# Nanobody recognition of a HicB-like antitoxin

The target is a HicB-like antitoxin domain-containing protein from Alphaproteobacteria.

Target sequence: MPDVTYYVALPFLIDEDGSPVAGAAEECQTSAAALRRAEMLAHGAGHIGAVAFSRSGDPLTGEFGDAKLLRTFGRVPPDLSAL

Starting nanobody, numbered sequentially: QVQLVESGGGLVQAGGSLRLSCAASGNDFSLNLMGWYRQTPGSQRELVATIKWANPSYAGNTNYVDSVKGRFTISGDNAKNTVYLQMSSLKPEDTAVYYCNLKNLLRFRSDGYDYWGQGTQVTVSS

Co-folded model of the target and the binder:
């Protein structure tokens, strides 16, 4: 099997303690779709920002790489690797 | 977090059928990659099948290793947070421990997204 790539739009919001948390992620079929969706999500009610990112991996082994940032929109937490 | 519980394994004669189930508990099932892997003693764990079942846009998007195509079917039930592997026309070479896997690829996180069950034994006698 060839490597597969997932494109994701992930919004962020503020929890009750004032800390940024990840909201409900959406998978998109292309990088362009993820960019458009992340931009829309960043302006959604309750959201402070969003990111568009991708992940690629080998389905035969089940090994996937780290998220690859495509773009940020609005306010994005400083340590994305924990979200 | 996510916990995975497999069931449905057992002993079956060649040519027979089994249905494995994997019940997931936890959160974030809207866009998940789930699958079944199998392992025999002394070998690396290998892919059997994958499904994206938590995303309506990708429901039923499945992949299989060539050795099981046409004999095994992976499916999901979103209401029960459960993935199934229907195994038909079983052969002795299908004997292995079958592990359920879930990857939550929807987060930017660098860890804490890859979950495995404890496995269920499938034994196919000749």
């Amino acid at each position: 099997m060839p490597d597969v790539t997932y494109y994701v739009a992930l919004p962020f919001l503020i929890d009750e303690d004032g800390s940024p948390v990840a909201g409900a992620a959406e998978e998109c079929q292309t990088s362009a779709a993820a960019l458009r969706r992340a931009e829309m999500l960043a302006h959604g009610a309750g959201h402070i920002g969003a990111v568009a990112f991708s992940r690629s991996g080998d389905p035969l082994t089940g090994e996937f790489g780290d998220a690859k940032l495509l773009r940020t929109f609005g306010r994005v937490p400083p340590d994305l690797s924990a979200l | 977090q996510v916990q995975l519980v497999e069931s449905g394994g057992g002993l079956v004669q060649a040519g027979g059928s089994l249905r494995l189930s994997c019940a997931a508990s936890g959160n974030d099932f809207s866009l998940n990659l789930m699958g079944w892997y199998r392992q025999t003693p002394g070998s690396q764990r290998e892919l059997v099948a994958t499904i994206k079942w938590a995303n309506p846009s990708y429901a039923g998007n499945t992949n299989y290793v060539d050795s099981v195509k046409g004999r095994f079917t992976i499916s999901g039930d979103n209401a029960k947070n459960t993935v199934y592997l229907q195994m038909s026309s079983l052969k002795p070479e299908d004997t292995a421990v079958y592990y359920c896997n879930l990857k939550n690829l929807l987060r930017f996180r660098s860890d804490g997204y890859d979950y495995w069950g404890q496995g269920t034994q499938v034994t196919v006698s000749s």

All structures and outcomes here are computed predictions, and no binding has been measured.

1. The first candidate carries G112N, at a CDR3 glycine with no stable target contact. Predicted binding is reduced. The asparagine finds no partner either, while binder Y37 leaves target G62 and binder S110 loses its backbone hydrogen bond with target S81. The loop may need glycine's flexibility here.

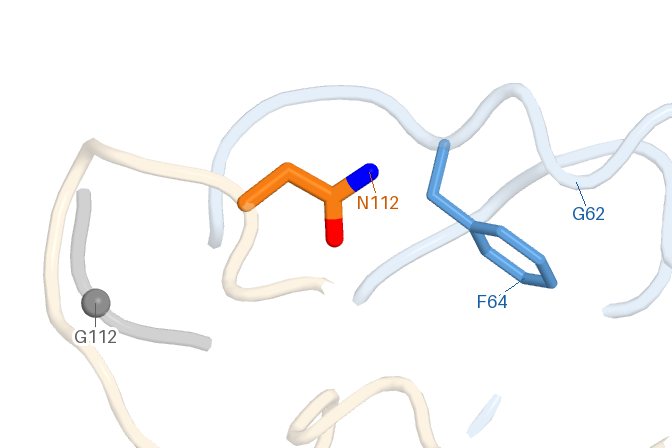
G112N near target G62 and F64, with the old side chain gray, the new one orange and target residues blue. Only one of the repeated predictions is pictured each time, with dashes for its possible hydrogen bonds; the description keeps to bonds found in a majority of the models.

2. R109K changes a CDR3 arginine that rests against target L83 and hydrogen-bonds to target R55, A82 and L83. Predicted binding is essentially unchanged, and the starting design remains the running best. Lysine keeps the backbone bond to R55 and the packing on L83, suggesting that another long, flexible cation suffices.

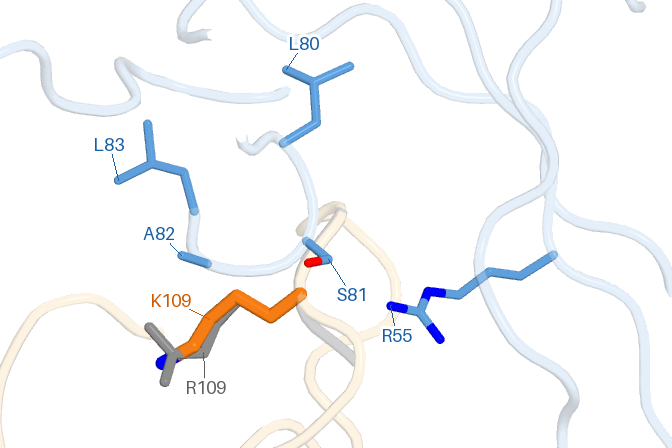
R109K with target R55, S81, A82 and L83.

3. F108Q replaces a CDR3 ring that nestles among target F53, A67, L69 and L80 while its backbone bonds to target R55 and L83. The mutation is predicted to be severely damaging. No reliable pose emerges, probably because a polar amide suits this hydrophobic pocket poorly.

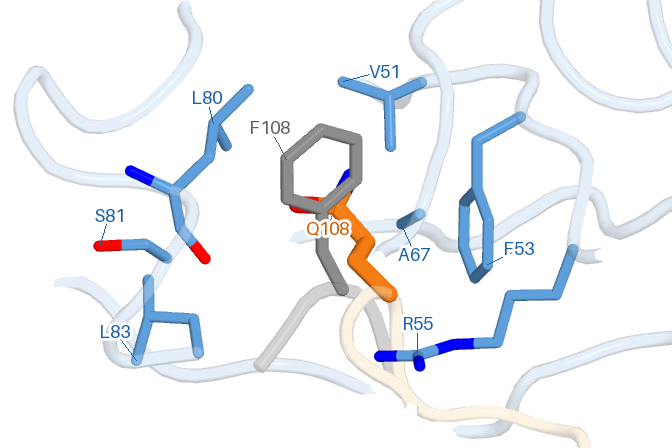
F108Q with target F53, R55, A67 and L80.

4. R109I puts a branched hydrocarbon in place of the arginine lying against target L83. This candidate is less likely to bind, by the model, and its placement is uncertain. Isoleucine may lack the reach or charge that arginine and lysine share.

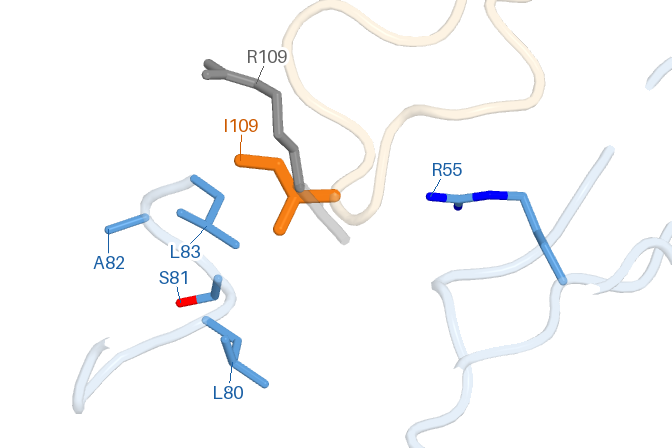
R109I with target R55, S81, A82 and L83.

5. F108H offers a different ring to the pocket around target F53 and L80. The change is computed to be strongly unfavorable. The model cannot settle on a pose, which suggests that a smaller, polar ring cannot stand in for phenylalanine.

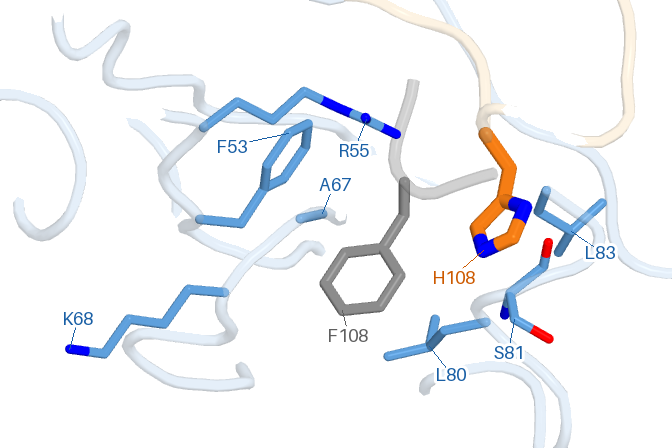
F108H with target F53, R55, A67 and L80.

6. R109H exchanges the arginine that contacts target R55, A82 and L83 for histidine. It is predicted to impair binding. Histidine lies against target S81 and A82 and bonds to the backbones of S81 and L83, but the R55 bond disappears, as does the link from binder S110 to target S81. Length and positive charge again seem to be preferred.

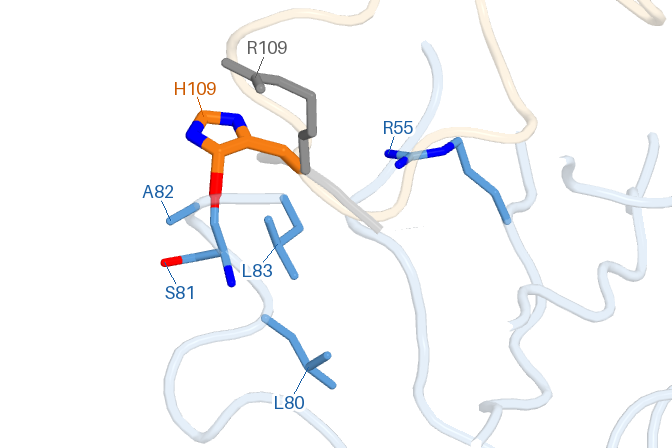
R109H with target R55, S81, A82 and L83.

7. Y58V removes a CDR2 ring that leans on target E27. The mutation is predicted to be tolerated, without displacing the running best. Valine makes no lasting contact, so the tyrosine's packing apparently contributes little.

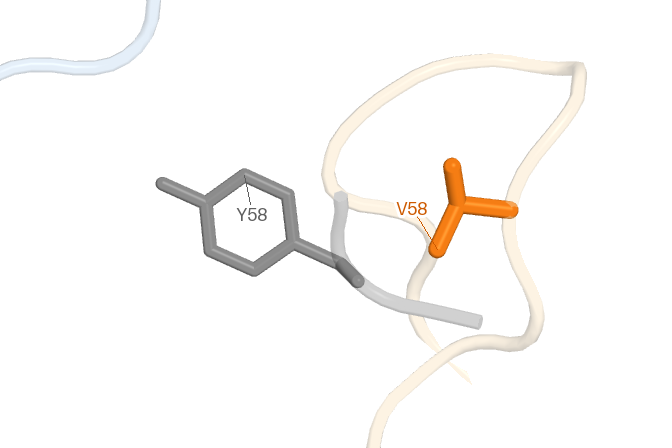
Y58V, with no target residue close enough to draw.

8. F108G deletes the side chain held among target F53, A67, L69 and L80. Predicted binding is sharply reduced, and no dependable pose is found. An empty pocket and a looser loop could both contribute.

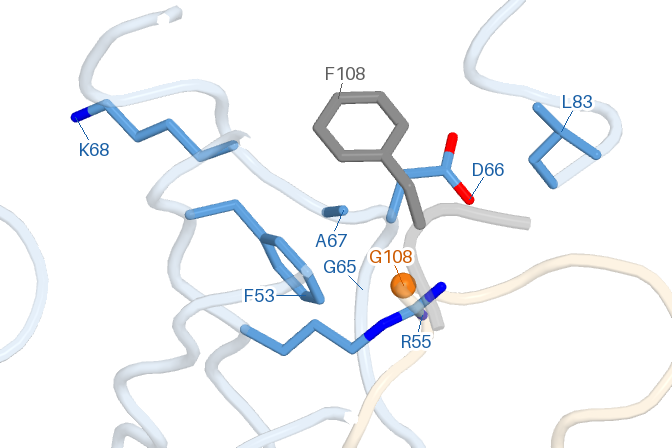
F108G with target F53, R55, A67 and L83.

9. F108V substitutes a small hydrophobic group for the ring in that same pocket. The result is computed to be unfavorable, though less so than with glutamine, histidine or glycine. Valine retains target F53, L80 and the backbone bonds but misses A67 and L69. Nonpolar character seems to preserve the pose, while filling the pocket takes more bulk.

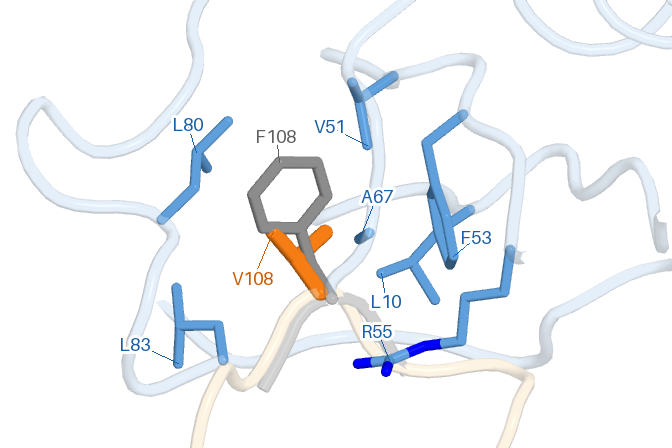
F108V with target F53, R55, A67 and L80.

10. Y113D alters a CDR3 tyrosine that hydrogen-bonds to the backbone of target F64. Predicted binding is reduced. Aspartate forms a salt bridge with target R55, and binder S110 trades target S81 for D66, while binder Y37 leaves target G62. The new charge pair apparently does not repay what is lost.

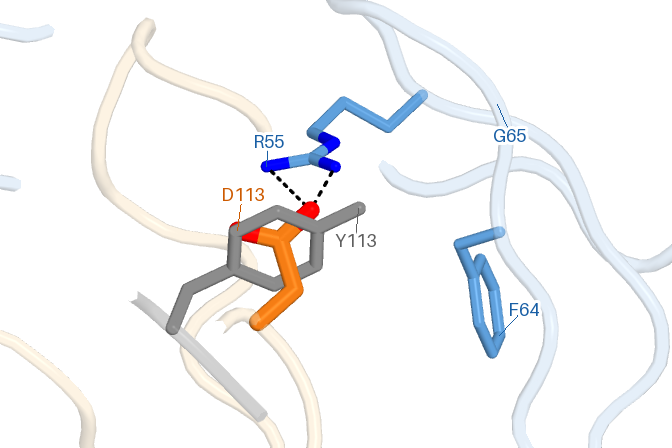
Y113D with target R55, F64 and G65.

11. L31F enlarges a CDR1 leucine that only grazes target A25. Predicted binding is greatly improved, and this candidate becomes the running best. The phenylalanine itself has no persistent target contact. Elsewhere, binder Y113 switches its hydrogen bond from target F64 to R55, and binder W116 replaces K103 against target G62. These contacts do not readily explain the gain, which may reflect altered loop conformations.

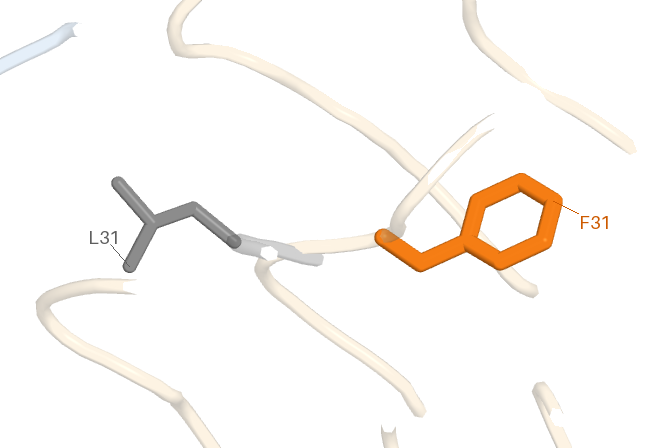
L31F, with no target residue close enough to draw.

12. L105Y, on the L31F background, changes a CDR3 leucine seated against target Y6, R55 and F64. It is predicted to impair binding severely. Tyrosine still touches Y6 and F64 but meets R55 only through a backbone bond, and framework residues Y37 and L47 lose contacts with target L60 to G62. The longer, rigid ring may fit this space poorly.

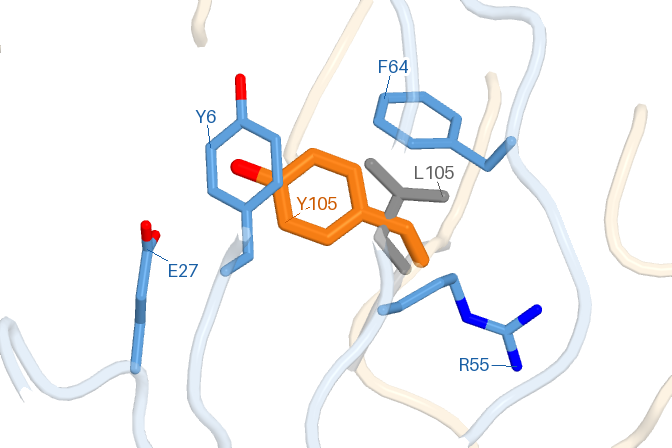
L105Y with target Y6, E27, R55 and F64.

13. L106V shortens a CDR3 leucine that touches target V8, A25 and E27. The mutation is predicted to be advantageous, making L31F+L106V the running best. The pose shifts, and valine meets target L10. Binder S30 engages target A24 and A25, and binder F31 reaches target Y6, although framework contacts with target L60 to G62 are lost here too. The branched side chain plausibly lets CDR1 settle closer.

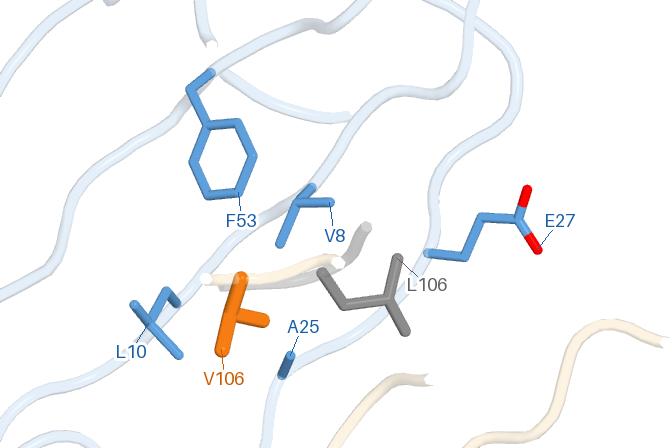
L106V with target V8, L10, A25 and E27.

14. A54L adds bulk at a CDR2 alanine that lacks a regular target partner. This candidate is far less likely to bind than the running best, by the model. Leucine reaches target E27, but binder S30 loses target A24 and A25, and binder Y37 loses its bond to target T61. A large nonpolar group beside the glutamate may push the binder out of position.

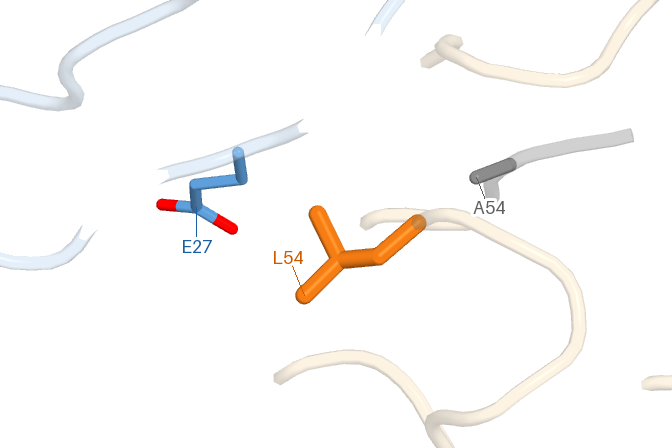
A54L with target E27.

15. V106I adds a carbon to the valine that contacts target L10. Predicted binding is about unchanged, so valine stays. Isoleucine also rests on L10, consistent with a preference for the branching near the backbone that both have and leucine lacks.

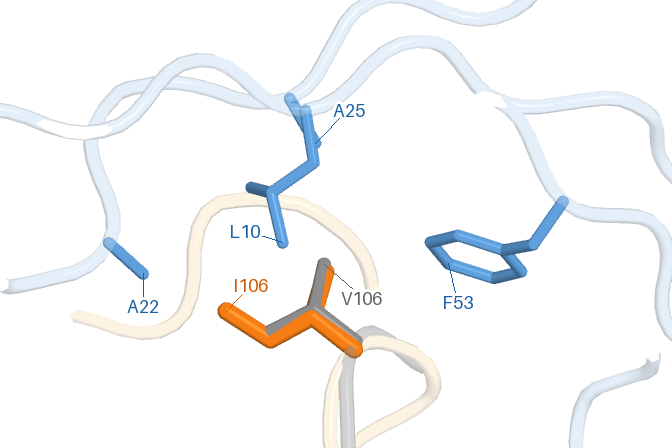
V106I with target L10, A22, A25 and F53.

16. P56G replaces a CDR2 proline that has no sustained target contact. The change is computed to be favorable and joins the running best. Glycine makes no contact either, but binder L33, K52 and A54 now pack against target F64, Y6 and E27, respectively. Binder L105 loses a bond to target Y6, and binder R109 and Y113 let go of target R55. Added flexibility may help CDR2 conform to the surface.

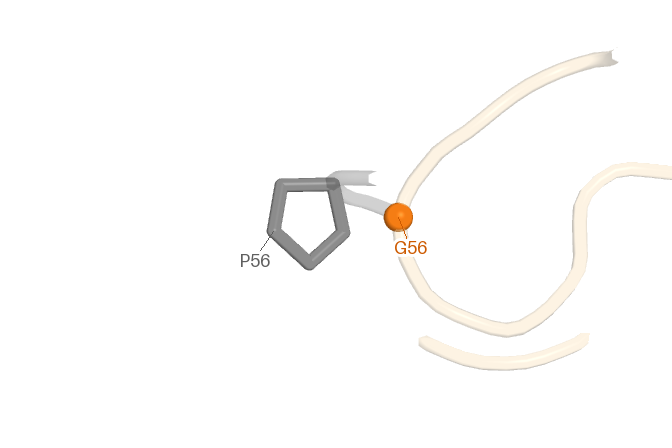
P56G, with no target residue close enough to draw.

17. N55R changes a CDR2 asparagine that hydrogen-bonds to the backbone of target E27. The mutation is predicted to be damaging. Arginine forms no stable contact despite the nearby negative charge. Binder A54 loses target E27, and binder L105 gives up packing on target R55 as binder Y113 regains it. The short amide seems better placed to reach the backbone.

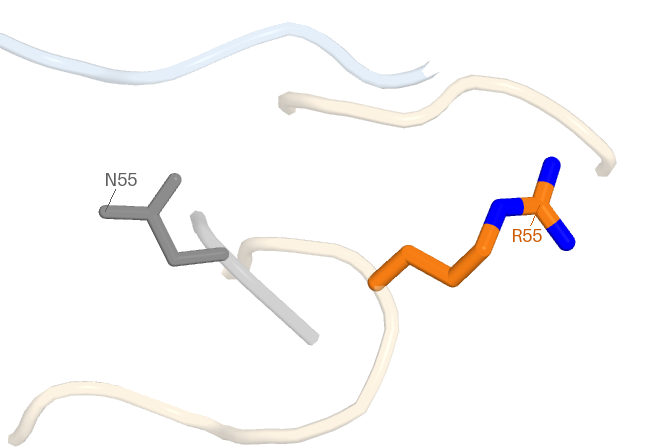
N55R, with no target residue close enough to draw.

The overall best is L31F+P56G+L106V, with a confidently modelled interface and predicted binding far above that of the starting design.

Final sequence: QVQLVESGGGLVQAGGSLRLSCAASGNDFSFNLMGWYRQTPGSQRELVATIKWANGSYAGNTNYVDSVKGRFTISGDNAKNTVYLQMSSLKPEDTAVYYCNLKNLVRFRSDGYDYWGQGTQVTVSS

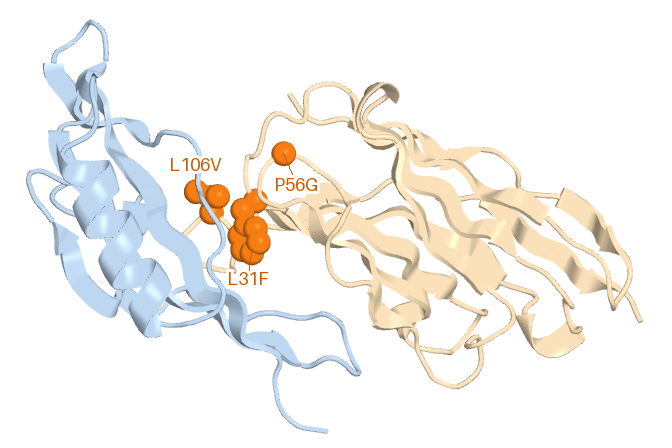
The whole final complex, with the target pale blue, the binder pale orange and the mutated side chains as orange spheres.

The predictions favor a binder anchored through CDR3. Position 108 calls for a large nonpolar side chain, with phenylalanine the best tried, lying against target F53, A67, L80 and L83 in the final model. Leucine suits position 105, against target Y6, R55 and F64, and valine or isoleucine suits position 106, against target L10. Arginine or lysine is preferred at 109, glycine at 112 and tyrosine at 113.

The other loops support this anchor. In the final model, binder S30 bonds to the backbone of target A25, and binder F31 lies against target Y6, V8 and E27. Target E27 also takes a salt bridge from binder K52 and a backbone bond from binder N55. The model favors small residues at binder positions 54 and 56, while 58 tolerates losing its ring.

The predictions argue against polar or small residues at 108, tyrosine at 105, isoleucine or histidine at 109, and added bulk at 54 or 112. They also discourage aspartate at 113 and arginine at 55, where an opposite charge nearby on the target does not make the mutation favorable.